Q: What are the two sequences?

A: The target is a PhzF phenazine biosynthesis protein from Penicillium, possibly just one domain: MKEAKVHVLRVSPPSPEGEDTIAVMLNAKDMPNQEMREVALRQGHMSGFVFPTPVGFEFCHYEIRFWTPQCELVRCSHVMIGTVWLLSKLGVTLQDNLRILTKCGLMDARSTKAVVNTDSTKGATWDI

The starting binder is a nanobody, numbered sequentially along its chain: QVQLQESGGGLVQPGGSLRLSCAASGDTSDLYLQGWYRQSPGKQRELVATIFASGNTNHVYSVKGRFTISRENAKNAWYLQMNSLKPEDTGVYYCHAIDDDRKHSWGQGTQVTVSS

The two are predicted to dock like this:
């Protein structure tokens, strides 16, 4: 397995449980459920995993899977907000409105003025 | 793993209706999404409709309002109700599923022909 690149972000406002920290992996291609679970456990945070879309879903920009350290979720707004922000911040996407495939269905996400802090990283490196 | 079998294809006049069925067998407990694709002669296979684990659905623009995907979990089956059929809908229709590990399964295809 190649070294995983995990971004740790703080997203405001906190979740209903009071958590404001998420982990995001922007390149999860071919990652099985067991690996996603292990990453979320190691990070200890709500985590997002970005995949290329499946064949036939080229009208979508990305597929995102959501995990807590305990289980997979079908949706997670904090992780969605942080992931979309990160994609735009890093110039991975130039589009203001993204169409995202999730286990809950198709979701539209806009890169807006959400407050995100990126000054903390736990056990991961960001490859330039 | 998961095996898929289509039925319900056939010949129909323009404006008519057909209902396609997909029966799934094997390990069906963790399907991520289920759907229908079609392939017209000389064209690539294209998505028609999807139903997600949540029950939400998506239909491509060319069939919206005419086709409806549905699912019967107790029977491990999903369906495509096709109304107001046009000659352009002619093709081989494939049922499709993706499991939680992103493994794809395809049926063998059923022919739908719309002609006057």

Q: Where does the nanobody sit?

A: Its CDR1, CDR2 and framework cover the target's P54–F59 loop and L101–L106 stretch, while CDR3 reaches toward the target's N33, F51, E63 and R65. Every structure and outcome here comes from computational prediction, with nothing measured in an assay.

Q: The binder's S54, in CDR2, touches the target's C104 and hydrogen-bonds to its backbone. Is S54W a predicted upgrade or downgrade?

A: A downgrade. The model cannot place this variant with confidence, so its contacts are unknown. Tryptophan may be too bulky to sit so near the target's backbone.

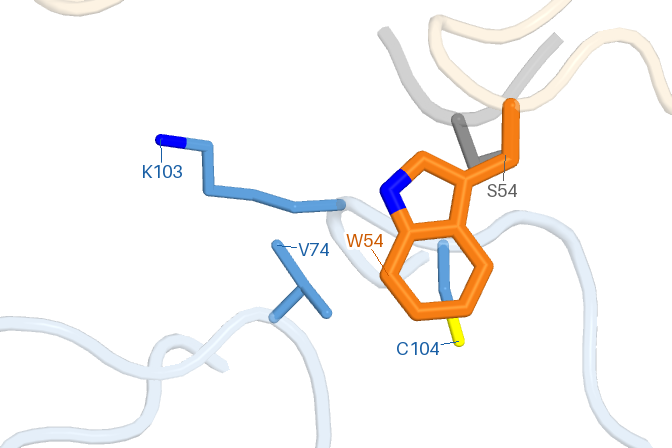
S54W beside the target's V74, K103 and C104, with the old side chain gray, the new one orange and target residues blue. In every panel, a dashed line is a polar contact in that particular model; the text follows the consensus of the predictions, so the two can differ.

Q: In CDR3, I98 rests against the target's P54. Is I98Y expected to be affinity-enhancing, affinity-reducing or neutral?

A: Affinity-enhancing, and this variant becomes the template. Tyrosine keeps P54 and also reaches the target's E63, with a hydrogen bond. A ring against proline and a hydroxyl toward carboxylate probably suit this spot, even though the binder's R102 loses its salt bridge to E63.

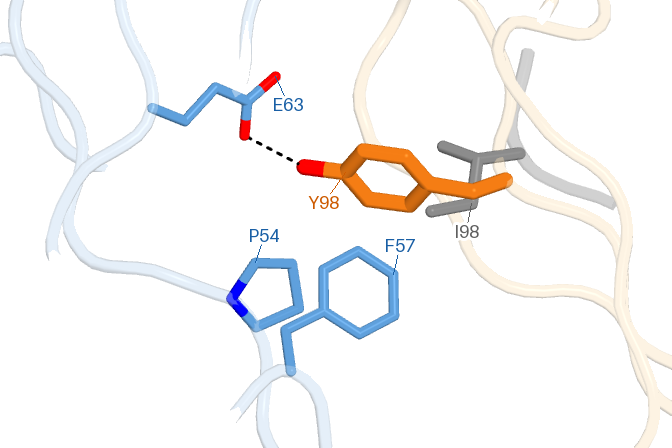
I98Y with the target's P54, F57 and E63.

Q: The binder's H104, in CDR3, also touches the target's P54. What is the modelled effect of H104E?

A: Neutral: binding is about the same, so the template stands. Glutamate retains P54 and adds contact with the target's V55, including a backbone hydrogen bond. The cost of shedding water from a charged group may cancel that gain.

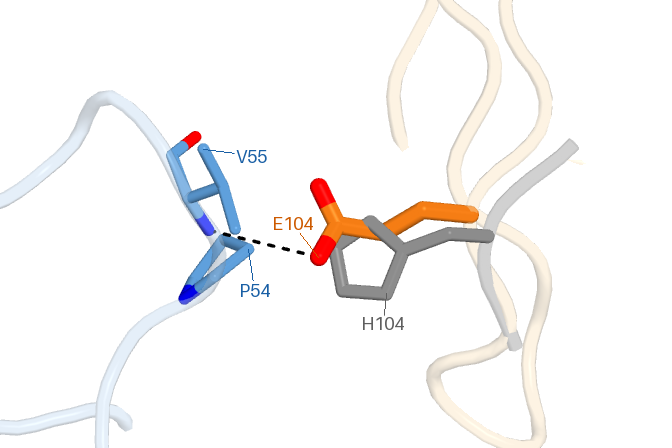
H104E with the target's P54 and V55.

Q: In the template, CDR2's N56 only grazes the target's C104. Is N56S positive, negative or null for predicted affinity?

A: Null, most likely, and it is not kept. Serine finds no lasting contact, but asparagine apparently had little to lose.

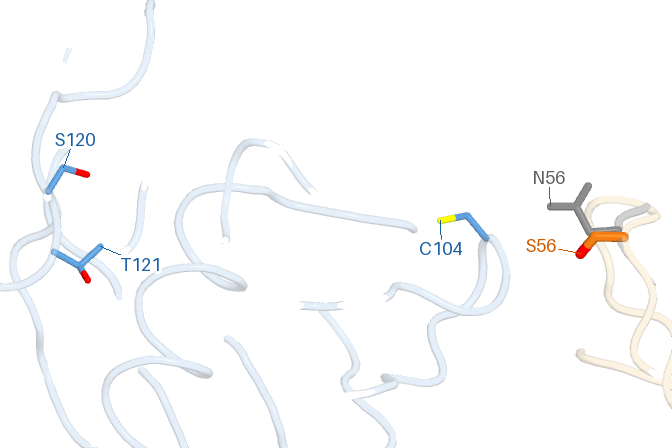
N56S with the target's C104, S120 and T121.

Q: Also in CDR2, N58 just brushes the target's F59. What does N58Y do to computed binding strength?

A: It increases greatly, and the mutation joins I98Y in the template. Tyrosine lies against the target's F59 and L106, probably covering a hydrophobic patch that the small, polar asparagine left exposed. The framework's Y37 also regains a hydrogen bond to the backbone of the target's V55.

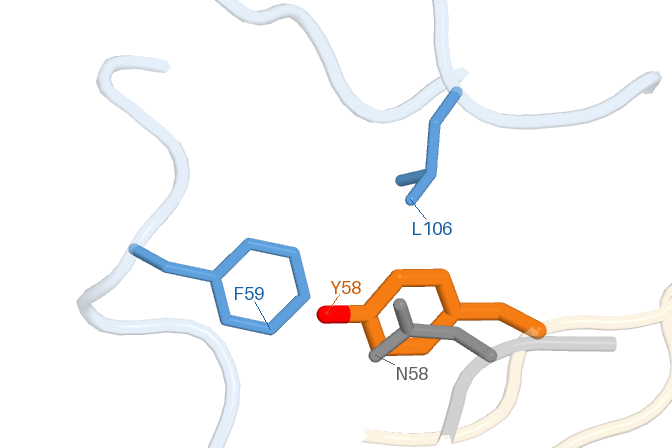
N58Y with the target's F59 and L106.

Q: L33, in CDR1, leans on the target's F57. Is L33G likely to strengthen binding?

A: No, it is predicted to weaken it severely, so leucine stays. Glycine makes no stable contact, and the framework's Y37 and L47 lose interactions with the target's V55 and G56. Removing the side chain probably leaves a cavity beside F57 and loosens the hold on that loop.

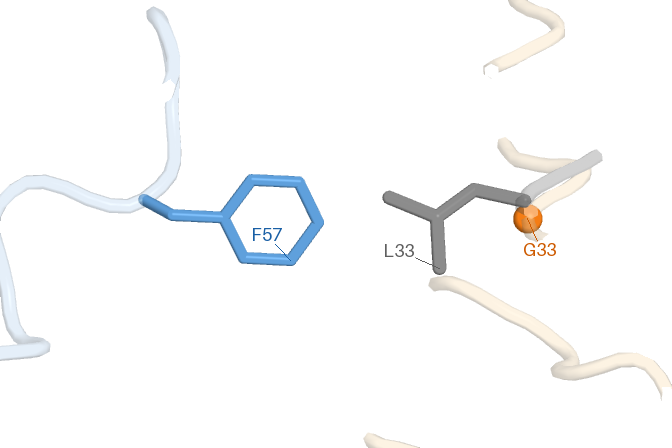
L33G with the target's F57.

Q: CDR3's R102 touches the target's F51 and E63 and hydrogen-bonds to the M31 backbone, but lies near the target's R65, another positive charge. Is R102Y a predicted upgrade or downgrade?

A: A large downgrade, and the template is unchanged. Tyrosine keeps the target's F51 and M31, adds D30 and hydrogen-bonds to R65, but gives up E63. The binder's Y98 loses its packing against E63 too, and L47 slips from the target's G56 and F59. A flexible cation may suit the space near E63 better than a rigid ring, though the local contacts hardly explain so large a drop.

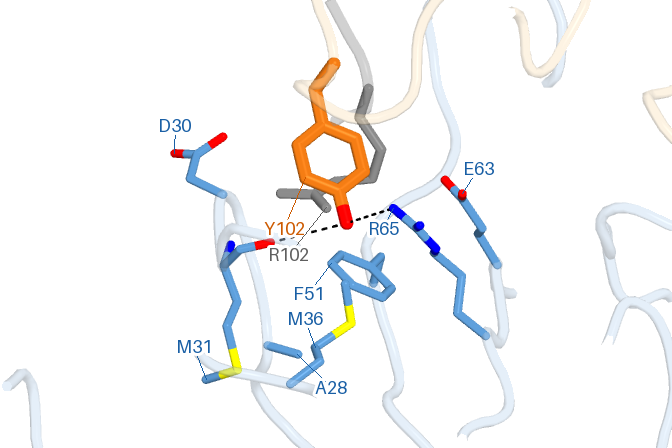
R102Y with nearby target residues, including D30, M31, F51, E63 and R65.

Q: Next door, D101 hydrogen-bonds to the backbone of the target's N33. How does the model classify D101N?

A: Neutral, so aspartate remains. Asparagine has nearly the same shape and makes the same bond, suggesting that the negative charge is dispensable.

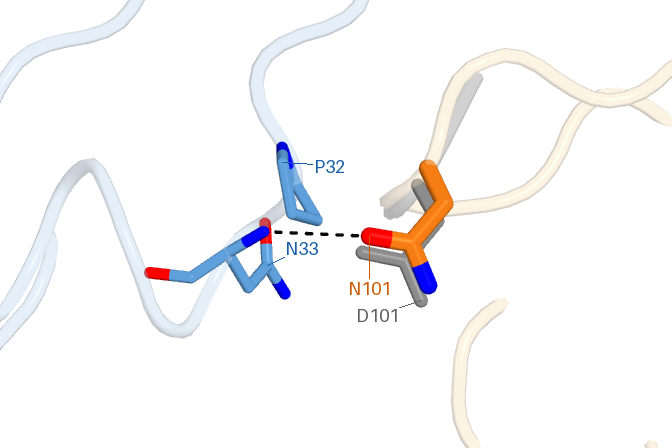
D101N with the target's P32 and N33.

Q: Starting again from aspartate and its bond to the target's N33, what is the expected effect of D101H?

A: Unfavourable: binding suffers, and the variant is dropped. Histidine scarcely reaches N33, and the neighbouring R102 loses contact with the target's E63. The larger ring probably cannot match the bonding geometry of aspartate or asparagine.

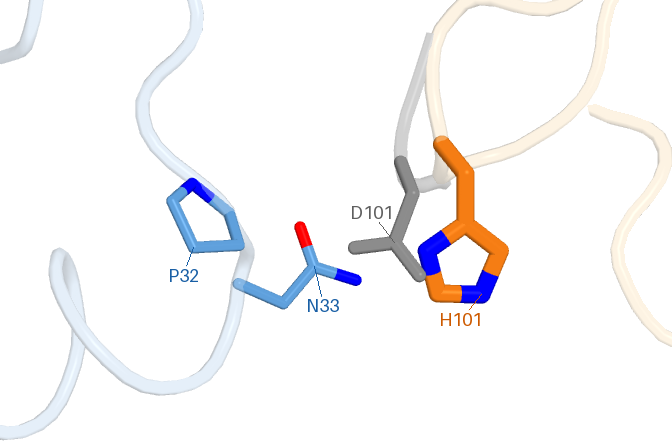
D101H with the target's P32 and N33.

Q: The binder's Y98 touches the target's P54 and E63, hydrogen-bonding to the latter. Is Y98R positive, negative or null for predicted affinity?

A: Negative, most likely, so tyrosine stays. Arginine keeps P54 and forms a salt bridge with E63, yet the binder's Y32 loses packing against the target's E63, R65 and T102. The ring may support the surrounding interface in a way that charge pairing cannot replace.

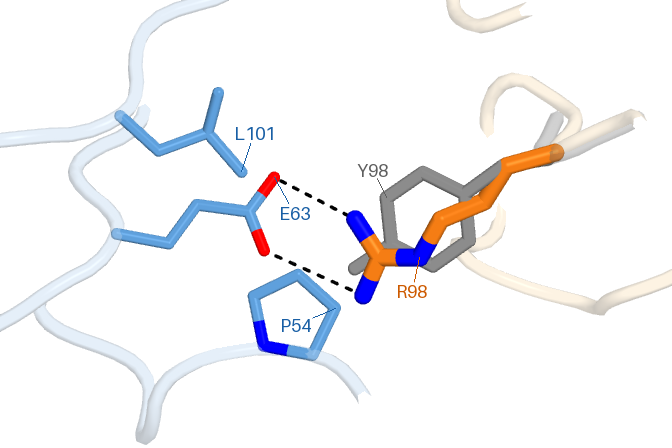
Y98R with the target's P54, E63 and L101.

Q: That Y32, in CDR1, hydrogen-bonds to the target's E63 and touches E63, R65, T102 and K103. What does Y32W do to computed binding strength?

A: It increases, and the mutation enters the template. Tryptophan gives up the hydrogen bond and R65, keeps its other contacts and adds the target's L101. Broader nonpolar coverage seems to be worth more here than the hydroxyl.

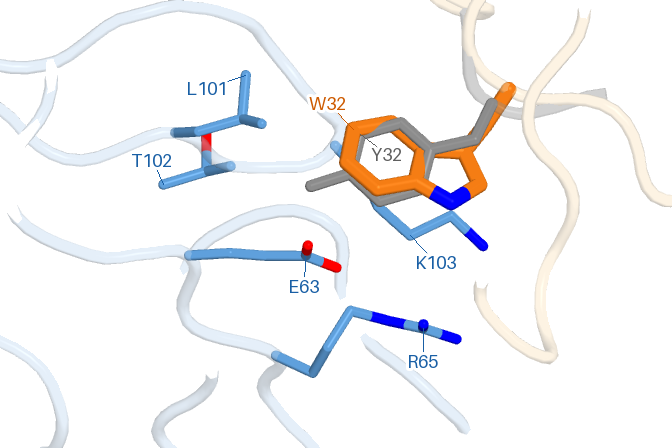
Y32W with the target's E63, R65, L101, T102 and K103.

Q: The binder's Y58 lies against the target's F59 and L106. Is Y58R likely to strengthen binding?

A: No, the prediction is far weaker binding, so Y58 stays. Arginine keeps L106 but loses F59 and brings its positive charge near the target's R99. Lost aromatic packing and repulsion probably both contribute.

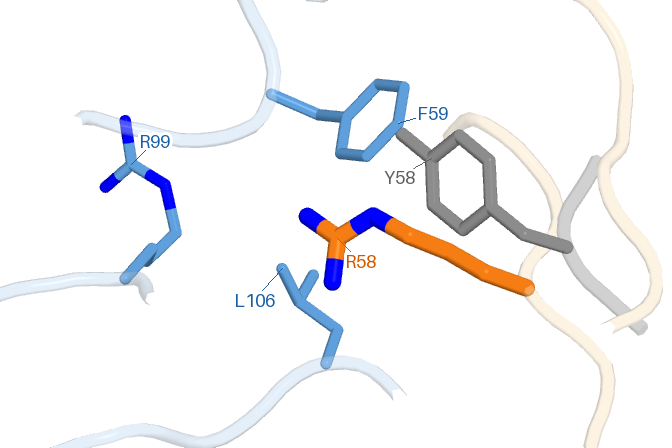
Y58R with the target's F59, R99 and L106.

Q: With W32 now beside it, the binder's L33 still touches the target's F57. Is L33G a predicted upgrade or downgrade on this template?

A: A large downgrade again, and it is not adopted. Glycine holds no contact, while the binder's W32 loses the target's E63 and Y37 loses packing against V55. The bigger neighbour apparently cannot stand in for leucine.

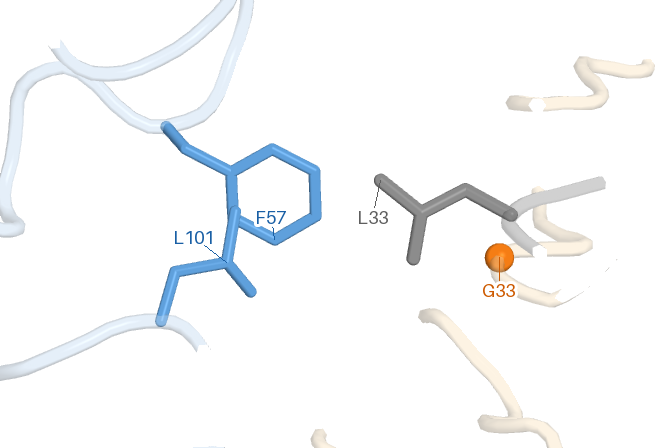
L33G with the target's F57 and L101.

Q: The binder's D101 still bonds to the backbone of the target's N33. How does the model classify D101H alongside W32?

A: Affinity-reducing, leaving the template as it is. Histidine has no persistent contact, and the binder's D100 also comes away from N33. Poor bonding geometry is again the likely cause.

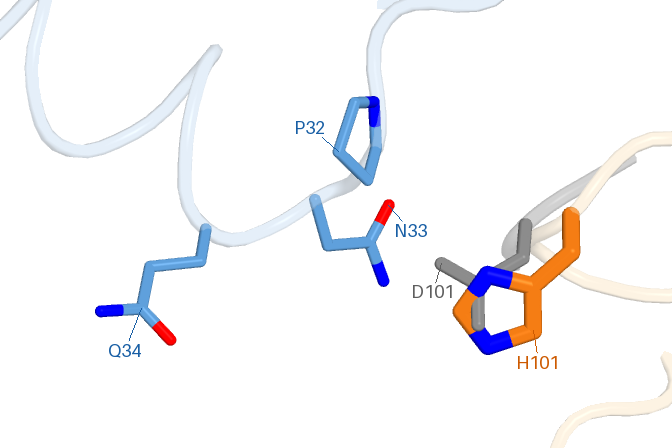
D101H with the target's P32, N33 and Q34.

Q: And the expected effect of D101V, replacing that same N33-bonding aspartate?

A: Unfavourable, so D101 remains. Valine makes no lasting contact, and D100 again loses the target's N33. Its side chain cannot hydrogen-bond, which fits a position that seems to need a compact polar group.

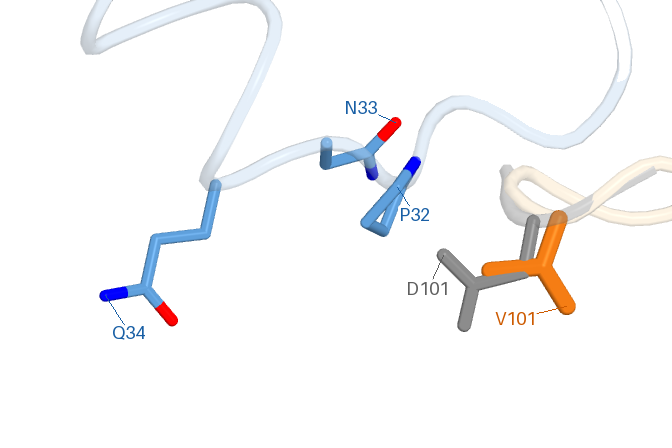
D101V with the target's P32, N33 and Q34.

Q: Which design is best overall?

A: The template carrying Y32W+N58Y+I98Y, predicted to bind far better than the start, with a confidently modelled interface: QVQLQESGGGLVQPGGSLRLSCAASGDTSDLWLQGWYRQSPGKQRELVATIFASGNTYHVYSVKGRFTISRENAKNAWYLQMNSLKPEDTGVYYCHAYDDDRKHSWGQGTQVTVSS

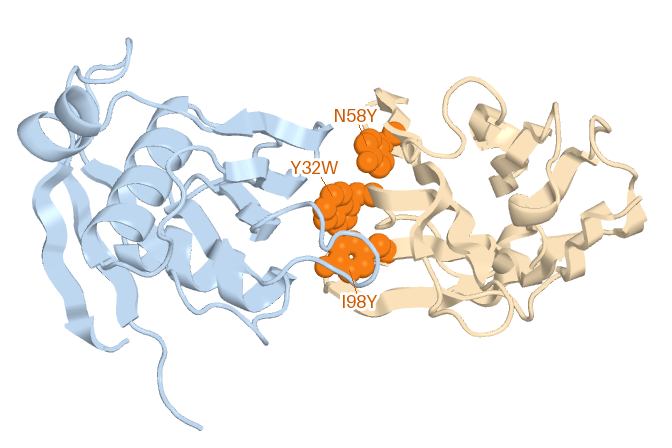
The final complex, with the target pale blue, the binder pale orange and the side chains that differ from the start as orange spheres.

Q: What does this target want from a binder?

A: The predictions favour aromatic side chains at three binder positions: tyrosine at 58 over the target's F59 and L106, tryptophan at 32 against L101–K103 and E63, and tyrosine at 98 spanning P54 and E63. They also favour keeping leucine at 33 against the target's F57, arginine at 102 beside F51 and E63, and aspartate or asparagine at 101 for the N33 backbone. Binder positions 56 and 104 each tolerate the one change tried.

They disfavour glycine at 33, tryptophan in place of the small serine at 54, arginine at 58 or 98, histidine or valine at 101, and tyrosine at 102. Here, an added hydrogen bond or salt bridge does not by itself ensure better predicted binding.